The target is a bacterial ROK family protein.

Target sequence: MMQIDSKGEAVSERTRTATPRPATPEAVWQCLKKLFRMQAGYDRVSVGFPGVIQSGIVRTAPNLDGDWVGFPLQSEVEKLTHKPARVANDADIQGYGLVSGKGFEMVITLGTGMGAALFMNGVLIPNLELGHHPFRGEKTYEQCLGKKALEKHGVKKWNKYLHEAIVLLSAIFNFDRLYIGGGNAENVSFELPPNVILAHNIAGLTGGVKLWENQAL

Starting minibinder sequence: DEDDVVEAEARILEIEELDENTVKVKALLILRDGDEERREEIEFNPDEDPPDGEYEIKLPELGYTVIEKRLVIHLDDDGFDLAGQHLRARRNN

The predicted pose of the binder on its target:
Amino acid sequence: MMQIDSKGEAVSERTRTATPRPATPEAVWQCLKKLFRMQAGYDRVSVGFPGVIQSGIVRTAPNLDGDWVGFPLQSEVEKLTHKPARVANDADIQGYGLVSGKGFEMVITLGTGMGAALFMNGVLIPNLELGHHPFRGEKTYEQCLGKKALEKHGVKKWNKYLHEAIVLLSAIFNFDRLYIGGGNAENVSFELPPNVILAHNIAGLTGGVKLWENQAL
Amino acid sequence: DEDDVVEAEARILEIEELDENTVKVKALLILRDGDEERREEIEFNPDEDPPDGEYEIKLPELGYTVIEKRLVIHLDDDGFDLAGQHLRARRNN
Repeated sequence: MMQIDSKGEAVSERTRTATPRPATPEAVWQCLKKLFRMQAGYDRVSVGFPGVIQSGIVRTAPNLDGDWVGFPLQSEVEKLTHKPARVANDADIQGYGLVSGKGFEMVITLGTGMGAALFMNGVLIPNLELGHHPFRGEKTYEQCLGKKALEKHGVKKWNKYLHEAIVLLSAIFNFDRLYIGGGNAENVSFELPPNVILAHNIAGLTGGVKLWENQAL
Repeated sequence: DEDDVVEAEARILEIEELDENTVKVKALLILRDGDEERREEIEFNPDEDPPDGEYEIKLPELGYTVIEKRLVIHLDDDGFDLAGQHLRARRNN
């Protein structure tokens, strides 16, 4: 995930550690342990995960490897850190940081993959996996709008697909506002409807805080 | 009281591994109090004893008492993103 702050300054790639391949629970856990050691003096932990999380337990991990189903991520984080932890789908956490909290709001995040989240009056409807839903023929939203698609097809075609996706999502969900975030949001090059808002940075810190302040359904 | 609580972010800018067990972390501390925003670059080594106290040292120097630090990590398909820590602090009034 590439990050650019609100003043146009790029966040260094040095803060990002590559997900190991194969991305098994064991391999990923070792990377997480390293990251936790690199931080000091925290009282609570939030972790975003690229899959469905229910009651602190991984239910899906469609783009990772090995057997993640049933991995008790929240309790394992609490055992490692000795601190209270909450874990949630990564797009849900980022969405918390972007939405206004008023009305029916939808978030999509455009990076390596495509994340999505829904909120009603600031209350999260968790674990929407829209990116894996069919979009064009047999191709999913993620297959058309992810990083690989952007690299393969170029920015012009990617913008055409994004426009088509926004039309479809508007017709299906009838949200009051749609937020577009993620590292590739900067590549949007067409005029957006008034209720579609580009977020030029990912509000992951804020989203992690709001995960503790709000109950998910 | 909630009115006296302000929020700060410690965004990780750089992590440099100096050797197998030693790292140096560079972070941007962003403190927002009303209309005022203060930005401070800080460096620390989380493996030192005492562990870096720069968040808990810097904020008191600016007139705030740290209440809570919340660590946020994002894992996605390609990598792990150390978003940093979110800090809650109380104004020393």

All structures and effects reported here are computed from a structural model and, though plausible, have not been checked by experiment.

The first mutant combines L71D, H74D and D81S and is predicted to impair binding severely. In the starting design, binder L71 on strand 4 lies against target F36, Y42 and V45, while binder H74 hydrogen-bonds to target D90. Binder D81 makes little contact. The mutant has no reliable pose, plausibly because one new carboxylate would enter a hydrophobic patch and another would face an aspartate.

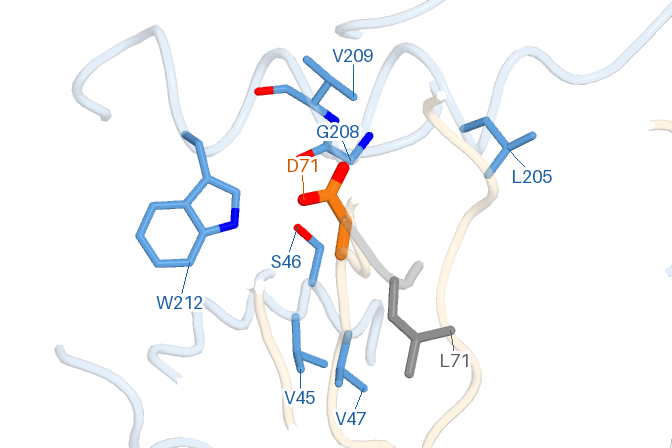
L71D overlaid on the earlier pose, with the old side chain in gray, the new one in orange and target residues, including V45, S46 and V47, in blue. Here and below, any dashes link polar atoms that lie close in one sampled model; a bond that most other predictions lack is treated as absent in the text.

For R39Q, P46A and V72Y, the predicted effect is strongly negative. Binder V72 normally fits against target L205 and G208, binder P46 rests on target M38, and binder R39 only grazes the target. The mutant cannot be placed with confidence. Tyrosine may be too large for the space at position 72, although its effect is not isolated.

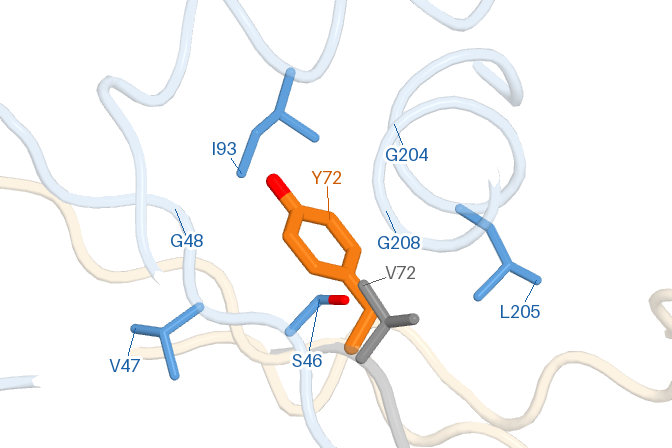
V72Y with target I93, G204, L205 and G208.

The mutant carrying R39K, D47N and L71G is far inferior by the score. It too lacks a dependable pose. Glycine removes the side chain that meets target F36, Y42 and V45, and may loosen the strand that pairs with the target backbone. D47N also removes the charge behind a salt bridge to target R37.

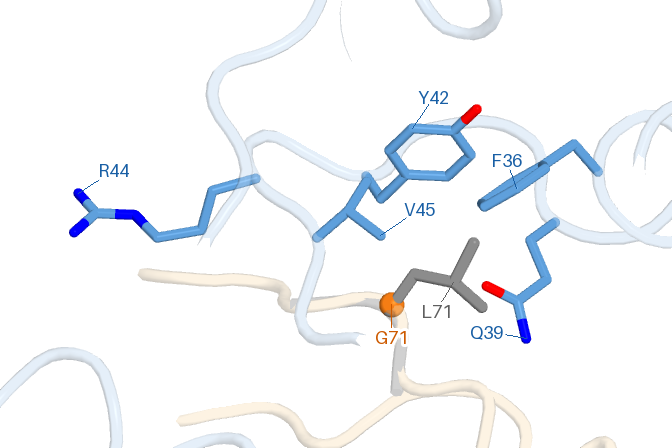
L71G with target F36, Y42 and V45.

Pairing R39Q with E68Y is predicted to impair binding greatly. Binder E68 forms a salt bridge with target R44, which tyrosine cannot reproduce. That loss is a reasonable explanation, but the mutant's placement is uncertain and R39Q may contribute.

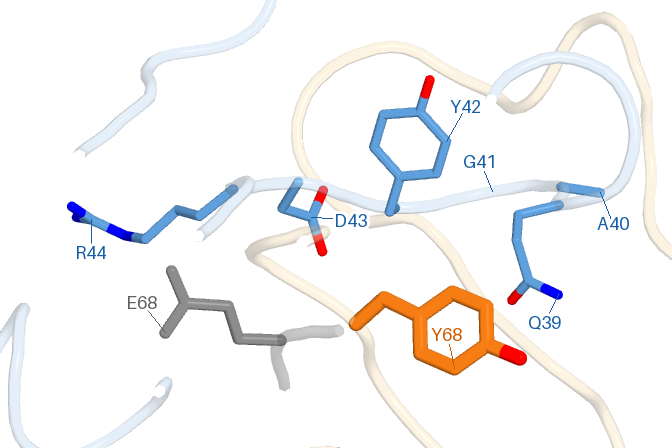
E68Y overlaid on the earlier pose, with target Y42, D43 and R44.

Together, R70T, F80Y and D81F are predicted to improve binding substantially. Binder R70 forms a salt bridge with target E213 but sits close to the like charge of target R44, whereas T70 hydrogen-bonds to that arginine. Binder F81 takes over the place of F80 against target V28, C31, L32 and L35, and binder Y80 lies on target R16 and A18. Relief of repulsion and added aromatic packing may both help. All three substitutions are carried forward, and this mutant becomes the current lead.

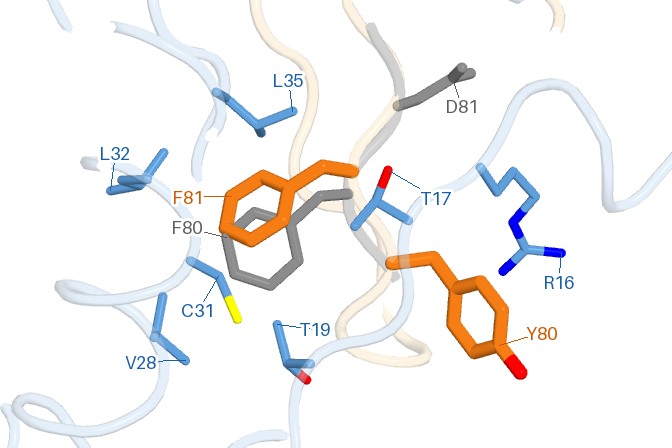
F80Y and D81F with target R16, T17, V28, C31, L32 and L35.

Adding I12V, L28F and Q85R to the current lead has a strongly negative predicted effect. Binder V12 loses the packing of I12 on target Q39, while binder F28 reaches target I4. Binder R85 keeps the hydrogen bond to the backbone of target A40 and now meets target Q39. Elsewhere, binder I73 and H74 lose contacts with target L32 and G204, respectively, suggesting that strand 4 is less well seated.

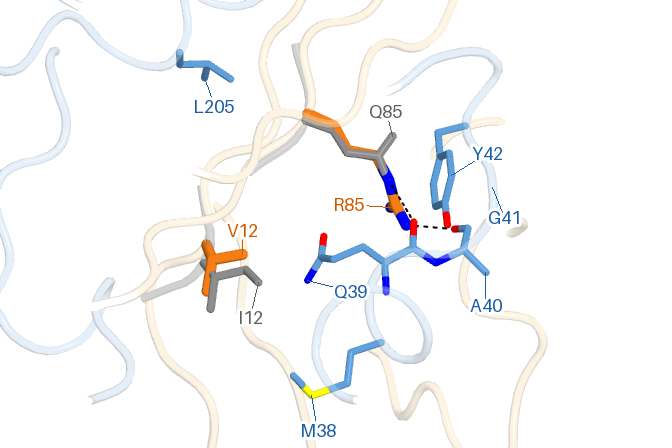
Q85R and I12V with target M38, Q39, A40 and Y42.

The mutant with G53R and Q85F is superior by the score. Binder R53 makes no stable target contact, while F85 trades a hydrogen bond to the target backbone for packing on target M38, G41 and Y42. An aromatic ring probably suits this surface, though the substitutions are not tested separately. The pose shifts: binder L75 gains target L32 and V47, binder Y80 now covers target L32 and L35, and binder F81 moves to target R14, R16 and D90. Both substitutions join the current lead.

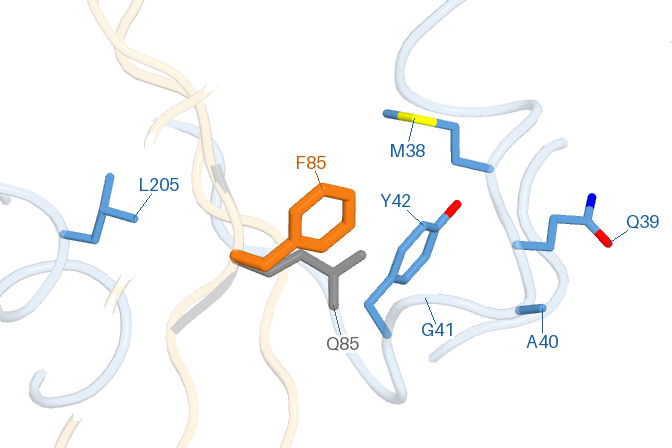
Q85F with target M38, A40, G41 and Y42.

With E7D and V25I, predicted binding is essentially unchanged. Binder D7 gives up a marginal contact with target T206, and the larger binder I25 packs against target M38. Binder L75, however, loses target L32 and V47, so gains and losses may cancel. Neither substitution is kept.

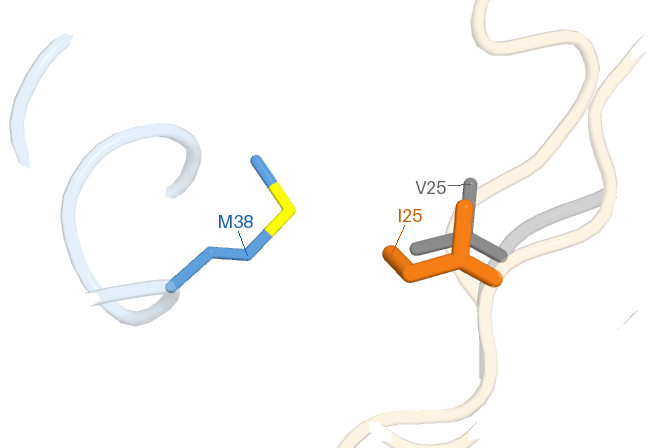
V25I with target M38.

The combination of I12V, L13Y and H86Y is predicted to impair binding. Binder position 12 loses its backbone hydrogen bond to target T15, on which binder Y13 now packs. Binder Y86 retains target L205 and V209 and adds T206. The pose shifts, however, and binder E9 loses its hydrogen bond to the backbone of target L205. Such losses may outweigh the new packing.

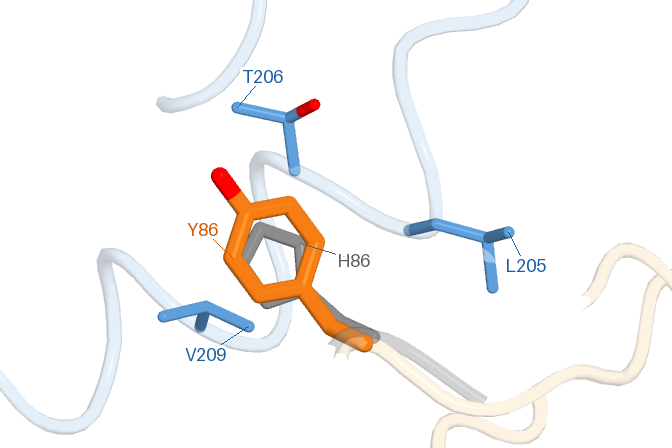
H86Y with target L205, T206 and V209.

The predicted effect of A10L, I12V and D77S is negative. Binder S77 stays against target N63 and reaches P50, but lacks the aspartate's hydrogen bond to N63. Binder V12 again loses the bond to target T15, and binder L10 only brushes target L205. The missing hydrogen bonds are a possible cause.

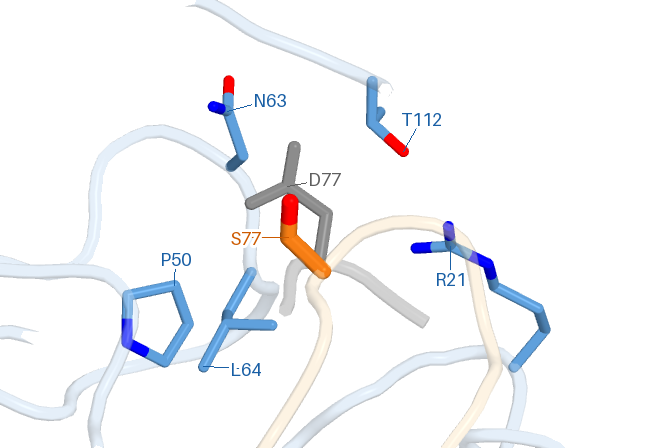
D77S with target R21, P50 and N63.

A mutant with only L13Y and H86Y is inferior by the score, so this pair is unfavorable even without I12V. Both tyrosines extend their packing, binder Y13 to target R14 and T15 and binder Y86 to target T206. Meanwhile, binder D78 loses its bonds to target T19 and R21, and binder L75 leaves target V47. The larger rings may be accommodated at the expense of these contacts.

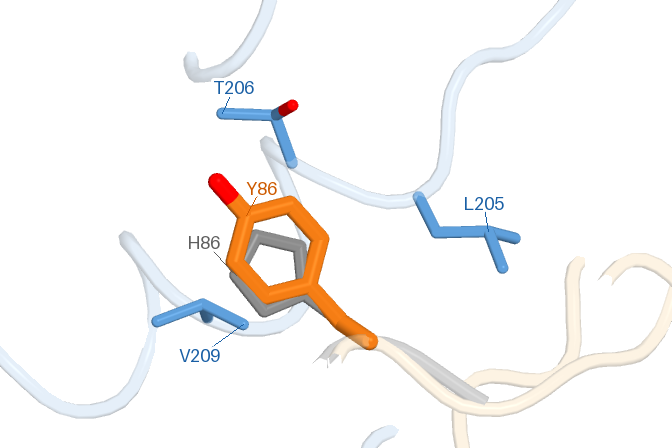
H86Y beside target L205, T206 and V209.

Introducing E7D, L71E and H74N is predicted to impair binding sharply. Binder E71 keeps its backbone pairing and hydrogen-bonds to target Q39, but places a charge against target F36, Y42 and V45. Binder N74 loses the histidine's hydrogen bonds to target D90 and G204, along with its packing on I93, and the pose shifts. Since E7D also appears in a neutral mutant, the strand 4 substitutions are the likelier causes.

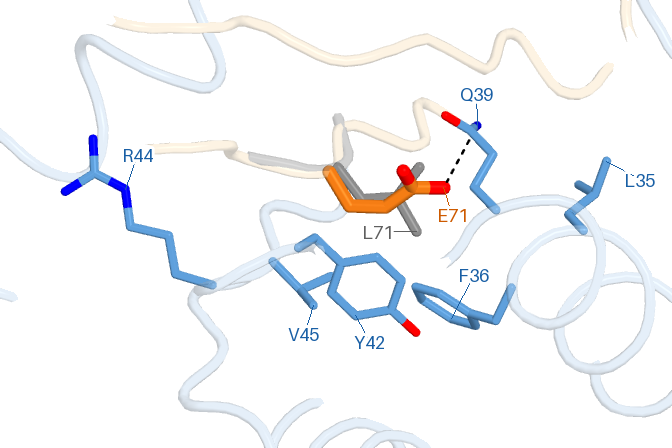
L71E with target F36, Q39, Y42 and V45.

R11P with H86Y has a negative predicted effect. Binder P11 packs on target L205, which the arginine only skims, and binder Y86 again adds target T206. Binder E9 loses its hydrogen bond to target L205, and binder L71 loses target V45. Proline lacks a backbone NH and may distort strand 1, but H86Y could also be responsible.

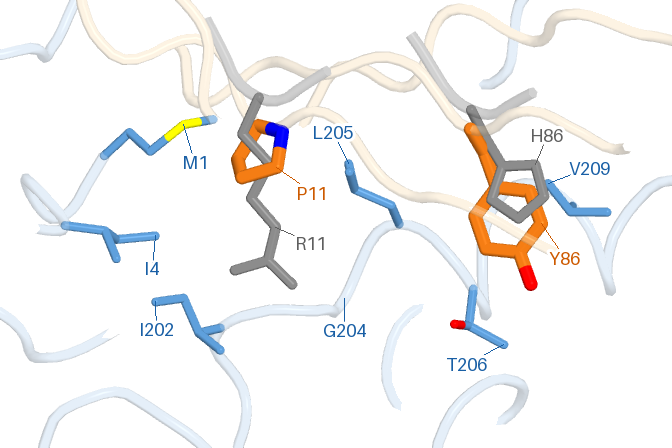
H86Y and R11P with target I202, L205, T206 and V209.

By the score, the mutant bearing E7A, L75I and F85R is far inferior. Binder I75 keeps its backbone bond to target G48 but loses the leucine's contacts with target L32 and F49. Binder R85 replaces aromatic packing with hydrogen bonds to the backbone of target A40 and G41, and the pose shifts. Binder E7 has little contact to lose, so reduced hydrophobic packing at positions 75 and 85 is the more plausible explanation.

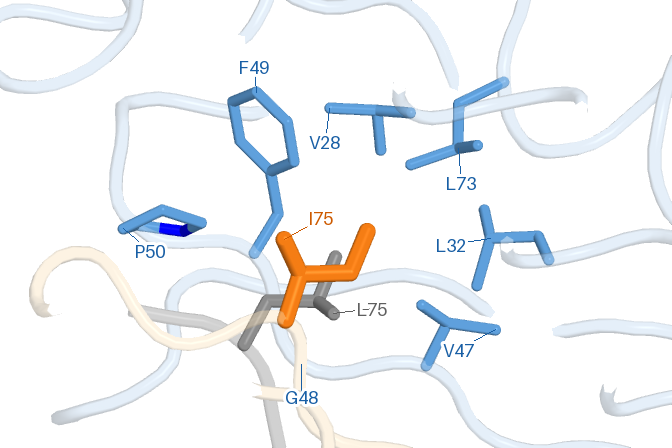
L75I with target L32, V47, F49 and P50.

The substitutions E9A, E41D and D78S are together predicted to impair binding. Binder A9 loses the glutamate's hydrogen bond and packing with target L205, and binder D41 makes only glancing contact. Binder S78 gives up both the salt bridge to target R21 and the backbone bond to target T19. In the shifted pose, binder D76 also parts from target R16, which suggests that the acidic loop helps hold this basic segment.

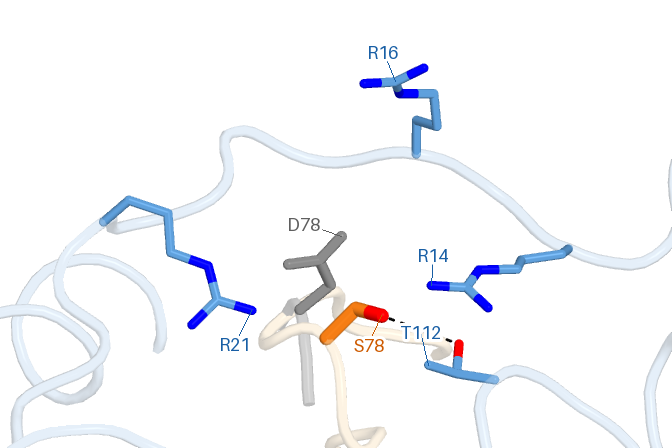
D78S with target R14, R16, R21 and T112.

For E17P, R39M and E68R, the predicted effect is large and negative. Binder R68 forms a salt bridge with target D43, but faces target R44 with a like charge where glutamate offered an opposite one. Binder P17 loses contact with target K34, and binder M39 gains target G8. Loss of the bridge to target R44 would explain both this result and that of E68Y, although both mutants also alter binder R39.

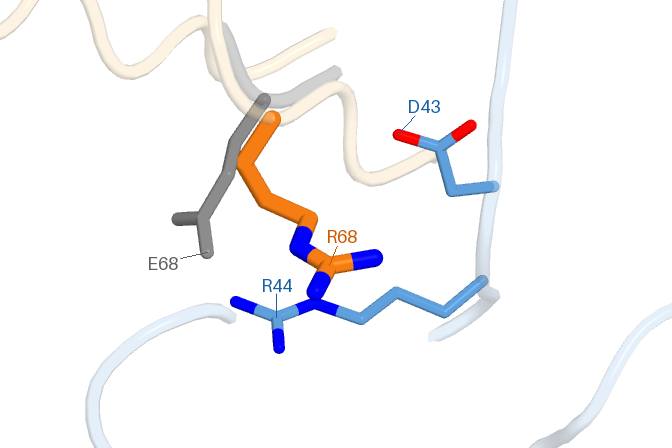
E68R with target D43 and R44.

The mutant combining N21A, D47Y and V72I is inferior by the score. Binder positions 21 and 47 have little or no target contact before or after, and binder I72 meets target L205 and G208 just as valine does. These local contacts do not explain the result. The pose does shift, perhaps because of the added bulk, and binder E9 and H74 lose their hydrogen bonds to the target backbone.

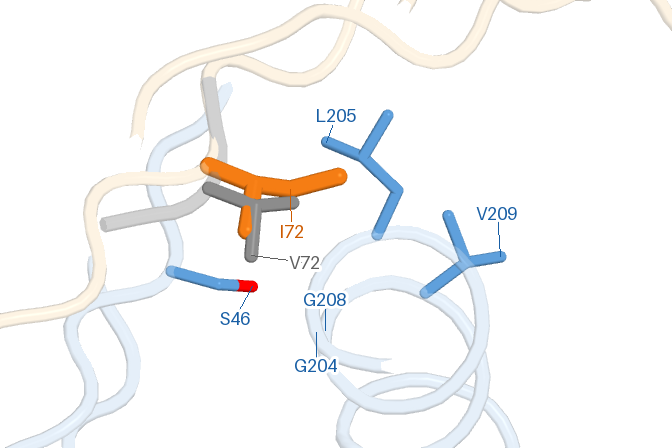
V72I with target S46, G204, L205 and G208.

The best design overall is the current lead, which carries G53R, R70T, F80Y, D81F and Q85F. It has a confidently modelled interface and is predicted to bind far better than the starting design.

Final sequence: DEDDVVEAEARILEIEELDENTVKVKALLILRDGDEERREEIEFNPDEDPPDREYEIKLPELGYTVIEKTLVIHLDDDGYFLAGFHLRARRNN

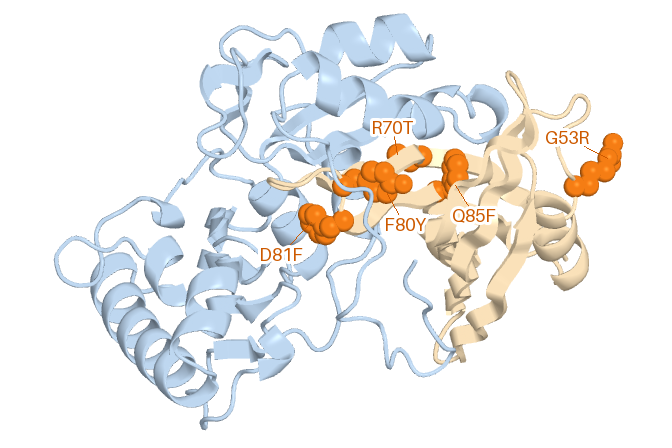
The final complex, with the target in pale blue, the binder in pale orange and the side chains that differ from the start as orange spheres.

The predictions favor a binder whose strand 4, at positions 68 to 75, pairs with the target backbone from D43 to G48. Binder L71, I73 and L75 supply hydrophobic side chains to the surface around target F36, V47 and F49, while a compact V72 fits against target L205 and G208. Binder H74 hydrogen-bonds to target D90. Near target R44, the preferred binder residues are an acidic E68 and a neutral, polar T70.

Beyond that strand, the predictions favor binder aspartates at 76 to 78, facing target R16, N63 and R21, and aromatic residues at 80 and 81, one of which covers target L32 and L35. They also favor binder F85 against target M38 and Y42, and binder E9 beside target L205. Binder changes to avoid are acidic residues or glycine at 71, added bulk at 72, arginine at 68 or 85, I12V, H86Y, and replacement of H74 or L75. Each of these preferences is inferred from mutants with several substitutions, so the share of any single position remains uncertain.